Student: What surface does this nanobody cover on its target, a LytTR family transcriptional regulator from Chitinophagaceae? Here are the sequences.

Target: MDQQEWKACAFPHPEKYKRRFLIRINEKLIPIGVEDIAYFFVDNNITFIRTTDDKRYVLEHSLTELQSLLDPAQFFRINRAHLICFNAITGITVHHSGRLRLTLVPPFREEVFVSRDKVPDFKRWIGG

Starting nanobody: EVQLVESGGGQVETGGSLRLSCQASGSGPNLYNRAWFRQRPGKEREFVATINRKGTSTTYGSSVKGRFTISRDNAKSTVYLQMNSLKPEDTAVYYCYAWRYRSGSWGQGTQVTVSS

Backbone model:
């Protein structure tokens, strides 16, 4: 019992994370694979997917819910409004406010910051 | 997993044109989204253009839109940046980036210098 339970709890297994989202637009259903998501963002309390091919879709999940559904090795919550895939980050700049400014691909319209309270965890996440 | 080699940089007069190339080698290079970035003197690296793995969708930075065109030739595993109507402000080291969900790679960069 010990050995099997230990292996089951040793680390997250990729198959238990969400692999795709089903997006409803009027009468159409569009499956969006997690591999095609660059980042999620919130605007006016609406959650959006931003895809790697620069499309946007509305999603009913909160970013907090998405964090529990997605592989934490691949997605990180950098602030209240952004949940970012690692390889969508194309630049990291130290800001005098104690925050980190990110550049993303596809680019986001506003400046994107890792909030000050999340900077230590973010550095561990990109370093390890 | 992929290696990227930029070429086509050089010196050109204002109003001129250059075509940059970024050839990918290694495992599955056509599965990657591709992008161009540049770093101007004394500035941070900035987004120039991106193209998806199928070549069906492109996005441009506002300072280059209408003047630059990104394209890809998957038979050659190569991405191009056609730069027209060049300005001194376009002087930079240009880098290509290839990325997918679990993998990302940068090229070494190629210098573009636009003289007045």
């Amino acid at each position: 019992m010990d050995q099997q339970e230990w292996k089951a709890c040793a680390f997250p297994h990729p198959e238990k994370y969400k692999r795709r989202f089903l997006i409803r637009i009027n009468e159409k259903l569009i499956p969006i694979g997690v591999e095609d998501i660059a980042y999620f963002f919130v605007d006016n309390n609406i959650t959006f997917i931003r895809t790697t091919d620069d499309k946007r879709y509305v999603l009913e999940h909160s970013l907090t819910e998405l964090q529990s559904l997605l592989d934490p090795a691949q997605f990180f919550r950098i602030n209240r409004a952004h949940l970012i895939c690692f390889n969508a980050i194309t630049g990291i700049t130290v800001h005098h406010s104690g925050r980190l400014r990110l550049t993303l691909v596809p680019p986001f319209r506003e400046e994107v910051f890792v909030s000050r309270d999340k900077v230590p965890d973010f550095k561990r996440w990109i370093g390890g | 997993e992929v290696q990227l080699v930029e070429s086509g940089g050089g010196q050109v007069e204002t109003g001129g044109s250059l075509r940059l190339s970024c050839q990918a080698s290694g495992s599955g290079p056509n599965l990657y989204n591709r992008a161009w970035f540049r770093q101007r003197p004394g500035k941070e690296r900035e987004f120039v253009a991106t193209i998806n793995r199928k070549g069906t969708s492109t996005t441009y930075g506002s300072s280059v839109k209408g003047r630059f065109t990104i394209s890809r030739d998957n038979a050659k595993s190569t991405v191009y940046l056609q730069m027209n109507s060049l300005k001194p402000e376009d002087t930079a080291v240009y880098y290509c980036y290839a990325w997918r969900y679990r993998s990302g790679s940068w090229g070494q960069g190629t210098q573009v210098t636009v003289s007045s």

Tutor: It covers a patch of strands and loops around a helical segment containing the target's Asn87 and Ala88. CDR3 lies over that segment, CDR2 meets the acidic Asp36, Asp53 and Asp54, and framework residues reach Thr90, Thr93, Arg101 and Pro107. Numbering runs sequentially along each chain, without an antibody scheme.

Every structure and binding effect here is a computer prediction, not a measurement. Each mutant is compared with the parent, the best design so far, and replaces it only by scoring above it.

Student: What does Tyr101Arg do in the binder's CDR3?

Tutor: It is computed to be strongly unfavorable. Tyr101 rests against the target's Val34, Glu35, Gln74 and Phe75, and its backbone hydrogen-bonds to Asn87. With arginine, the model cannot place the nanobody reliably. A charged side chain may suit this partly nonpolar patch poorly, even with Glu35 nearby.

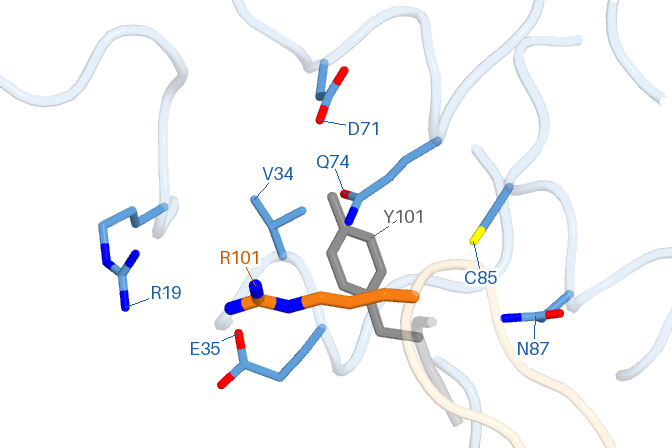
Tyr101Arg near the target's Val34, Glu35, Gln74 and Asn87, with the old side chain gray, the new one orange and target residues blue. Throughout, dashed lines are the polar contacts of just the one model drawn; the text counts only contacts that most of the models share.

Student: And Trp99Tyr, in the same loop?

Tutor: That mutant scores far below the parent. Trp99 spreads its indole across the target's Ala38, Thr52, Asn87, Ala88 and Val105, whereas the tyrosine version has no dependable binding arrangement. A single ring probably covers too little of this surface of mostly small side chains.

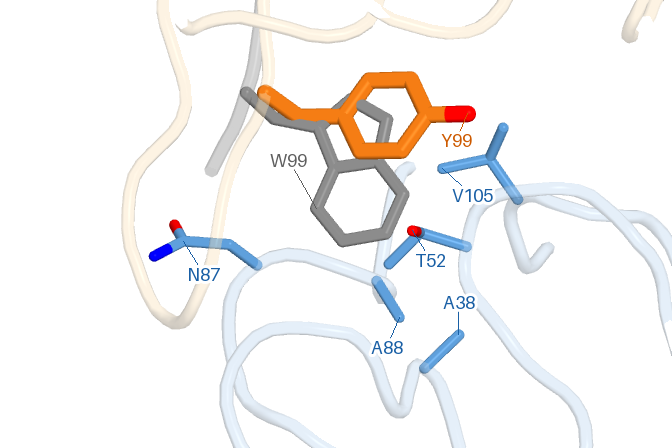
Trp99Tyr laid onto the parent's pose, with the target's Ala38, Thr52, Asn87, Ala88 and Val105.

Student: What about adding a side chain with Gly104Asn?

Tutor: A much weaker binder is expected. Gly104, in CDR3, only grazes the target's Asn87, and the mutant's placement is uncertain. So light a contact explains little. The loop may need backbone angles that glycine adopts easily, or there may be no room for a side chain.

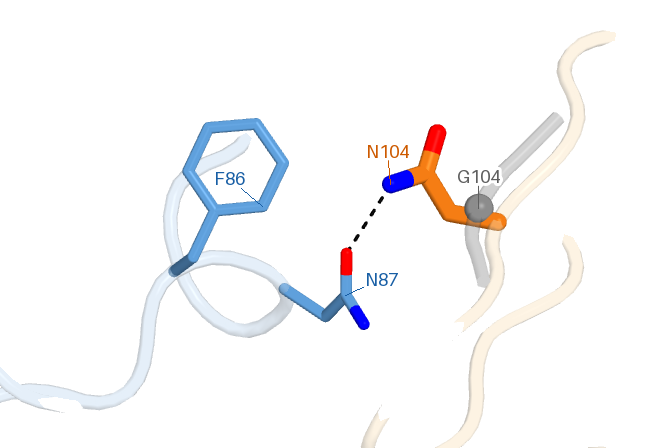
Gly104Asn beside the target's Phe86 and Asn87.

Student: How does Ser57Gln fare in CDR2?

Tutor: It scores far below the parent. Ser57 hydrogen-bonds to the backbone of the target's Asp53, while glutamine leaves the model without a convincing complex. Glutamine can form hydrogen bonds too, but its amide sits farther out and would plausibly overshoot a partner that serine reaches.

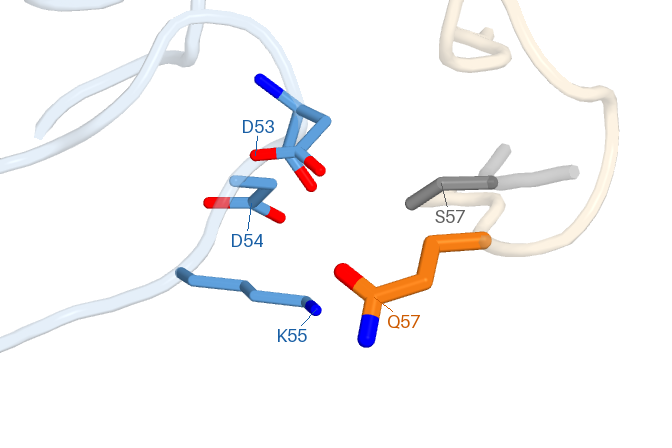
Ser57Gln with the target's Asp53, Asp54 and Lys55.

Student: Does Asn52Ile change things in that loop?

Tutor: The substitution is computed to be highly unfavorable. The binder's Asn52 lies against the target's Asp53, and no reliable arrangement emerges with isoleucine. I would infer that a branched hydrocarbon is a poor neighbor for a carboxylate, which prefers water or polar groups around it.

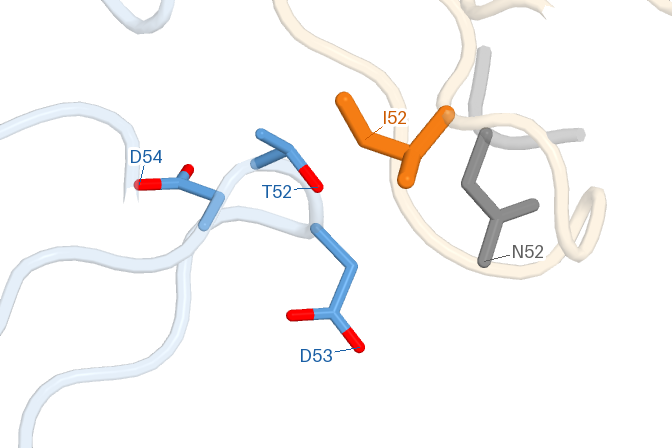
Asn52Ile with the target's Thr52, Asp53 and Asp54.

Student: Tyr101Phe removes only a hydroxyl. What happens?

Tutor: The mutant is expected to be a far weaker binder. Phenylalanine could in principle keep the packing on the target's Val34, Glu35, Gln74 and Phe75, yet the model loses confidence in the complex. The parent's hydrogen bond to Asn87 uses the backbone, so the contacts do not explain this result.

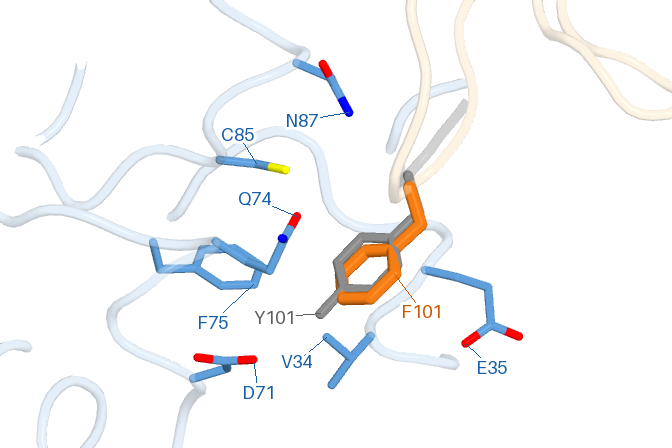
Tyr101Phe among the target's Val34, Glu35, Gln74, Phe75 and Asn87.

Student: What is the effect of Arg100Gln in CDR3?

Tutor: It is computed to be roughly neutral, so the parent keeps arginine. Both residues hydrogen-bond to the target's Asn87 through their backbone. Every side chain comes with that backbone, which probably explains why losing the positive charge matters so little.

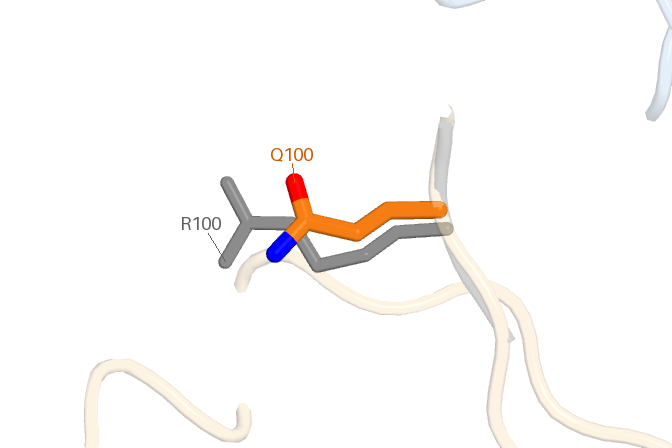
Arg100Gln, with no target residue close enough to be drawn.

Student: And Ser103Leu, farther along CDR3?

Tutor: It scores far below the parent. Ser103 just brushes the target's Asn87, and with leucine the nanobody has no trustworthy position. Little direct contact is at stake, so the cause is unclear, though a bulky nonpolar group might disturb the loop beside that polar residue.

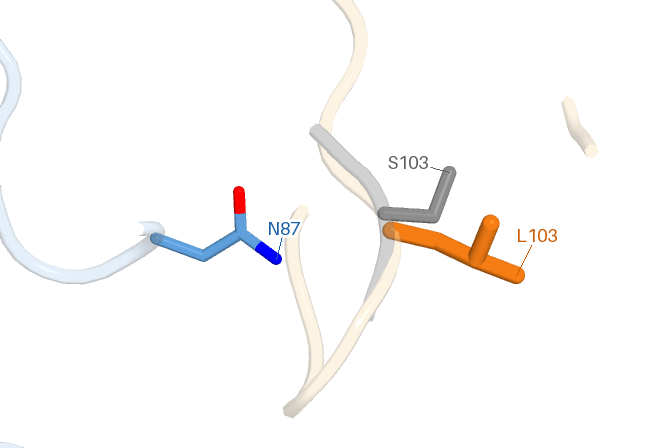
Ser103Leu next to the target's Asn87.

Student: What comes of Arg53Lys in CDR2?

Tutor: The mutant scores about level with the parent and is not carried forward. Lysine preserves the salt bridge that Arg53 makes with the target's Asp36, suggesting that either positive group will serve. Elsewhere, the binder's Trp99 loses its packing on Ala38, Thr52 and Ala88, without an evident overall cost.

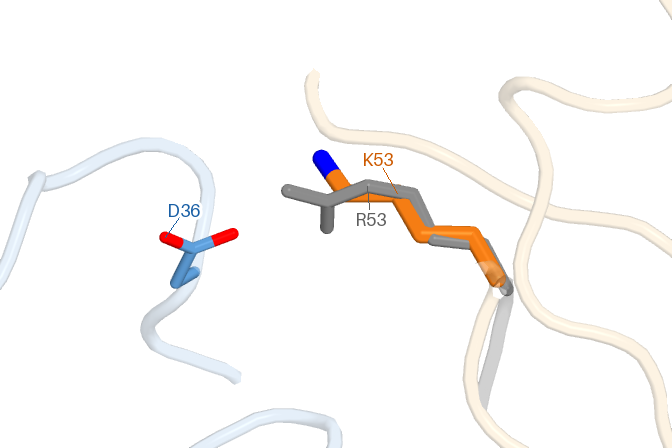
Arg53Lys with the target's Asp36.

Student: How about Gly104Asp?

Tutor: That is computed to be very unfavorable. Glycine's faint contact with the target's Asn87 gives way to a complex the model cannot settle on. Neutral asparagine has the same effect, so the likelier problem is having a side chain here, more than its charge.

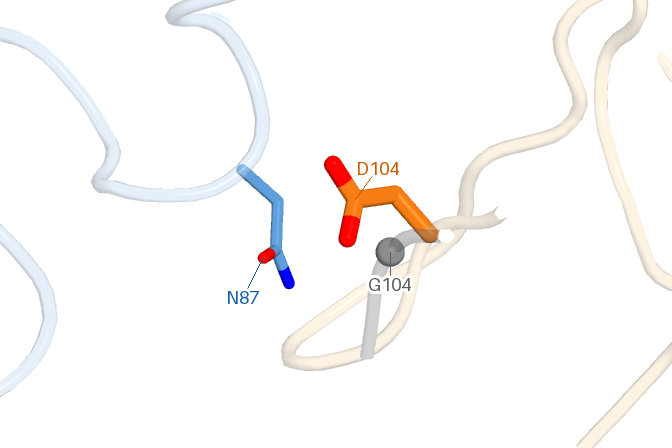
Gly104Asp next to the target's Asn87.

Student: Where does Ser103Thr land?

Tutor: Far below the parent. Threonine retains a hydroxyl, but serine's light touch on the target's Asn87 is replaced by an uncertain placement of the whole nanobody. Branching next to the backbone could alter the loop's shape, although the contacts offer no real explanation.

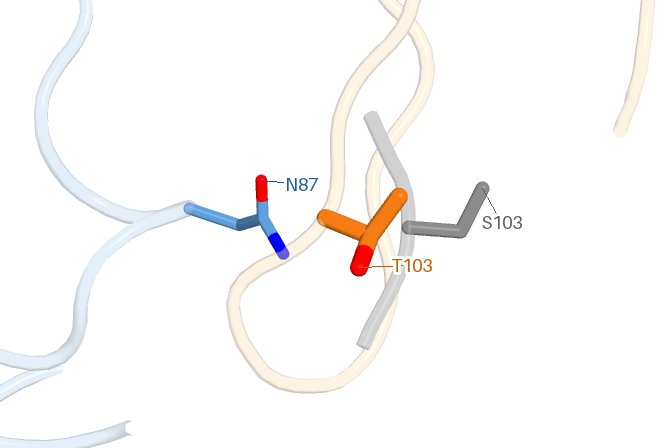
Ser103Thr laid onto the parent's pose, beside the target's Asn87.

Student: What does the model make of Tyr101Thr?

Tutor: It expects a much weaker binder, with no well-defined complex, so the starting design remains the parent. Threonine is short and partly polar, and may be unable to span the target's Val34, Glu35, Gln74 and Phe75 as tyrosine does.

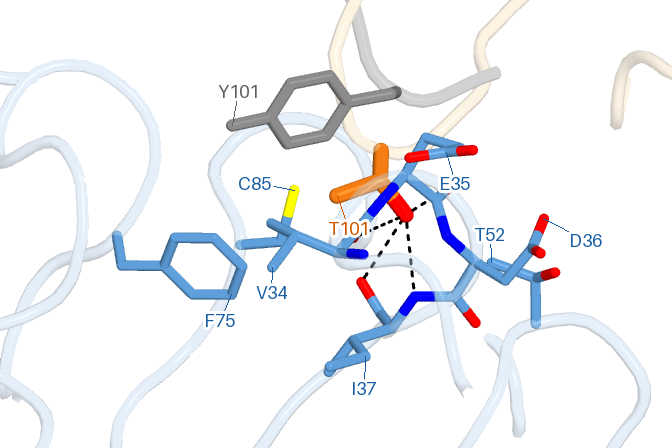
Tyr101Thr with the target's Val34, Glu35, Asp36 and Phe75.

Student: What about Arg34Phe, in the binder's CDR1?

Tutor: This substitution is computed to be favorable, and the mutant becomes the parent. Neither arginine nor phenylalanine makes a lasting contact with the target, so the contacts do not account for the gain. The ring might pack within the nanobody and steady the binding loops, but that is conjecture.

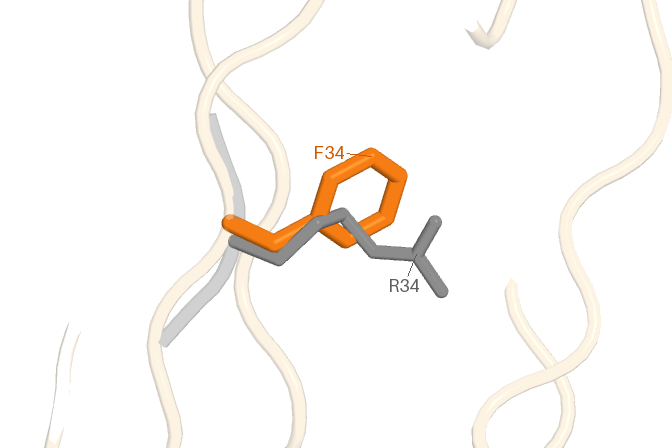
Arg34Phe, with no target residue near enough to be drawn.

Student: With Phe34 in place, what does Tyr101Leu do?

Tutor: The mutant scores above the parent and takes its place, carrying both Phe34 and Leu101. Like tyrosine, leucine packs against the target's Val34, Glu35, Gln74 and Phe75 and keeps the backbone hydrogen bond to Asn87. With the partners unchanged, the gain may come from a better fit of a compact aliphatic group against the valine and phenylalanine.

Evidently neither the ring nor the hydroxyl is required in this background. Arginine, phenylalanine and threonine appear here only without Phe34, however, so they are not directly comparable with leucine.

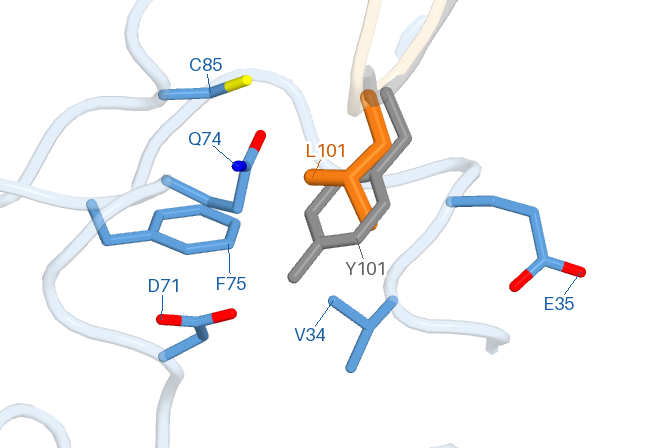
Tyr101Leu among the target's Val34, Glu35, Gln74 and Phe75.

Student: How does Ser103Asp compare with this parent?

Tutor: It scores about the same, so serine stays. Aspartate skims the target's Asn87 much as serine does, while the neighboring binder residue Arg102 loses a salt bridge that it makes in the parent with the target's Asp71. This position may tolerate a small polar residue without a branch next to the backbone, though the parent has also changed since the leucine and threonine mutants at 103.

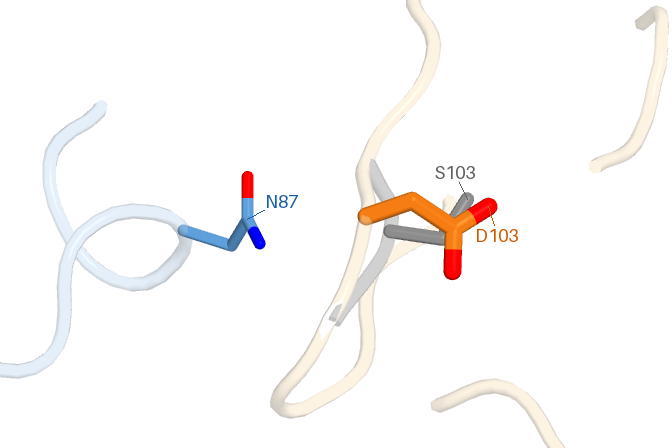
Ser103Asp beside the target's Asn87.

Student: And Gly104Asp, now alongside Phe34 and Leu101?

Tutor: Again it is computed to be strongly unfavorable. The parent's glycine has only a glancing contact with the target's Asn87, yet aspartate yields no credible arrangement. The same result in both backgrounds supports the idea that the loop needs glycine's flexibility or small size.

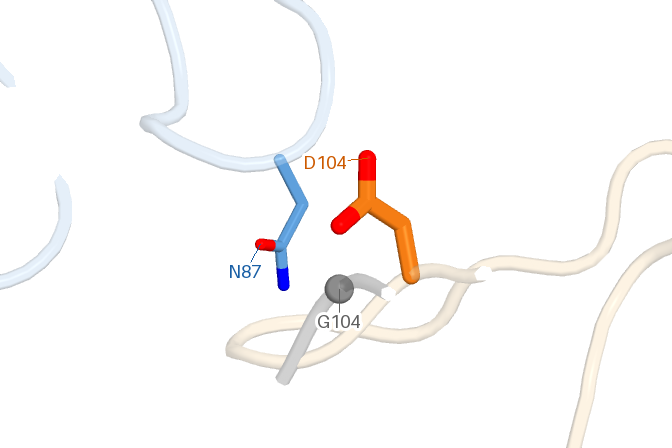
Gly104Asp in the nanobody carrying Phe34 and Leu101, near the target's Asn87.

Student: What happens with Thr59Asp in CDR2?

Tutor: A far weaker binder is expected. Thr59 both hydrogen-bonds to the target's Asp54 and packs against it, while the mutant cannot be positioned with confidence. The substitution replaces a hydrogen-bond donor with a negative charge facing another carboxylate, so repulsion is a likely cause.

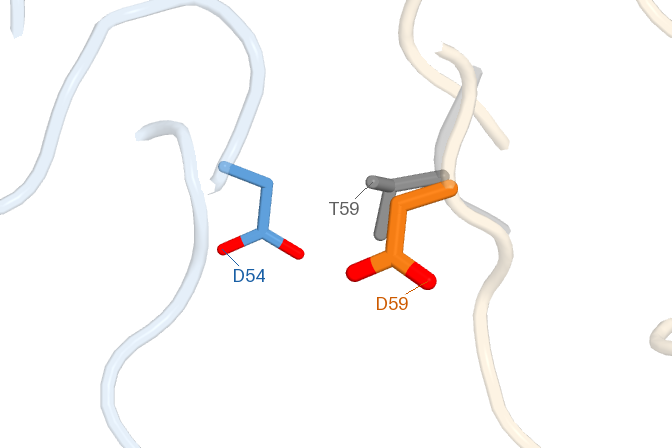
Thr59Asp with the target's Asp54.

Student: And Arg53Asn?

Tutor: It scores below the parent, which keeps Arg53. The salt bridge to the target's Asp36 disappears, and the shorter, neutral asparagine finds no steady partner. Since lysine keeps that bridge at no apparent cost, a positive charge on a long side chain seems to be what counts.

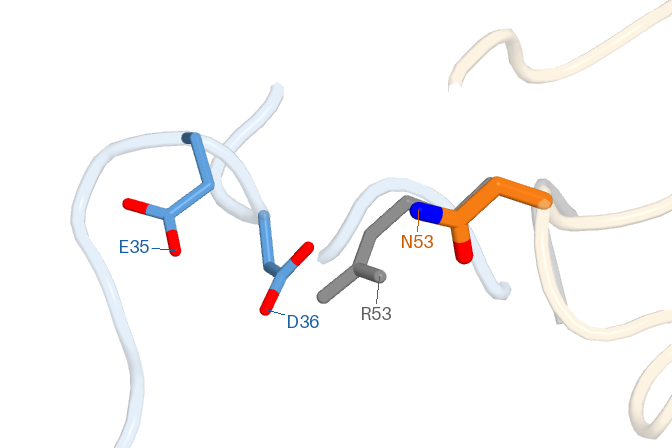
Arg53Asn near the target's Glu35 and Asp36.

Student: Which design comes out best overall?

Tutor: The nanobody with Arg34Phe and Tyr101Leu. It is expected to be a much stronger binder than the starting design, although its predicted interface is only moderately confident, and whether it really binds is unknown.

Final sequence: EVQLVESGGGQVETGGSLRLSCQASGSGPNLYNFAWFRQRPGKEREFVATINRKGTSTTYGSSVKGRFTISRDNAKSTVYLQMNSLKPEDTAVYYCYAWRLRSGSWGQGTQVTVSS

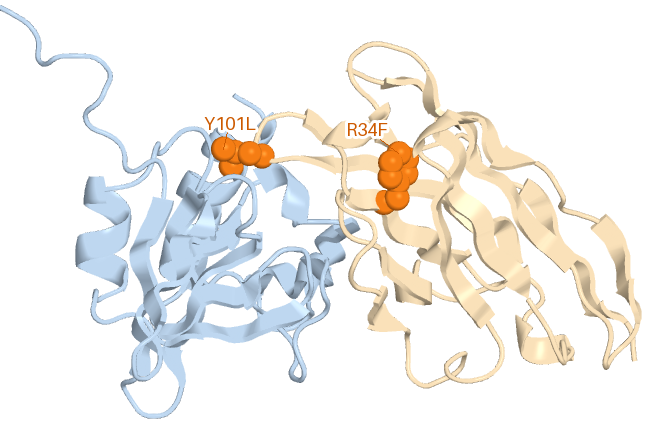
The whole final complex, with the target pale blue, the binder pale orange, and the changed side chains, Phe34 and Leu101, as orange spheres.

Student: So what does this target want from a binder?

Tutor: The predictions favor a CDR3 that combines nonpolar packing with backbone hydrogen bonds. The binder's Trp99 supplies a broad ring over the target's Ala38, Thr52, Asn87, Ala88 and Val105, and Leu101 a medium-sized aliphatic group against Val34 and Phe75. The backbones of binder residues 100 and 101 bond to Asn87, with glutamine serving as well as arginine at 100.

Facing the acidic patch, they favor polar or positive residues in CDR2: Asn52 and a short Ser57 against the target's Asp53, the hydroxyl of Thr59 for Asp54, and arginine or lysine at 53 for Asp36. Phenylalanine is preferred to arginine at binder position 34, perhaps indirectly.

Other modelled contacts are untested by substitution. These include the binder's Phe37, Tyr97 and Trp106 on the target's Thr90, Phe47 on Pro107, and salt bridges from the binder's Glu44 and Arg102 to the target's Arg101 and Asp71, respectively.

The predictions argue against a smaller ring at binder position 99, against arginine, threonine or phenylalanine at 101, at least without Phe34, and against leucine or threonine at 103. In CDR2 they disfavor a branched hydrocarbon at 52, loss of charge at 53, a longer side chain at 57 and an acid at 59. At 104 they favor keeping glycine, however little it touches the target.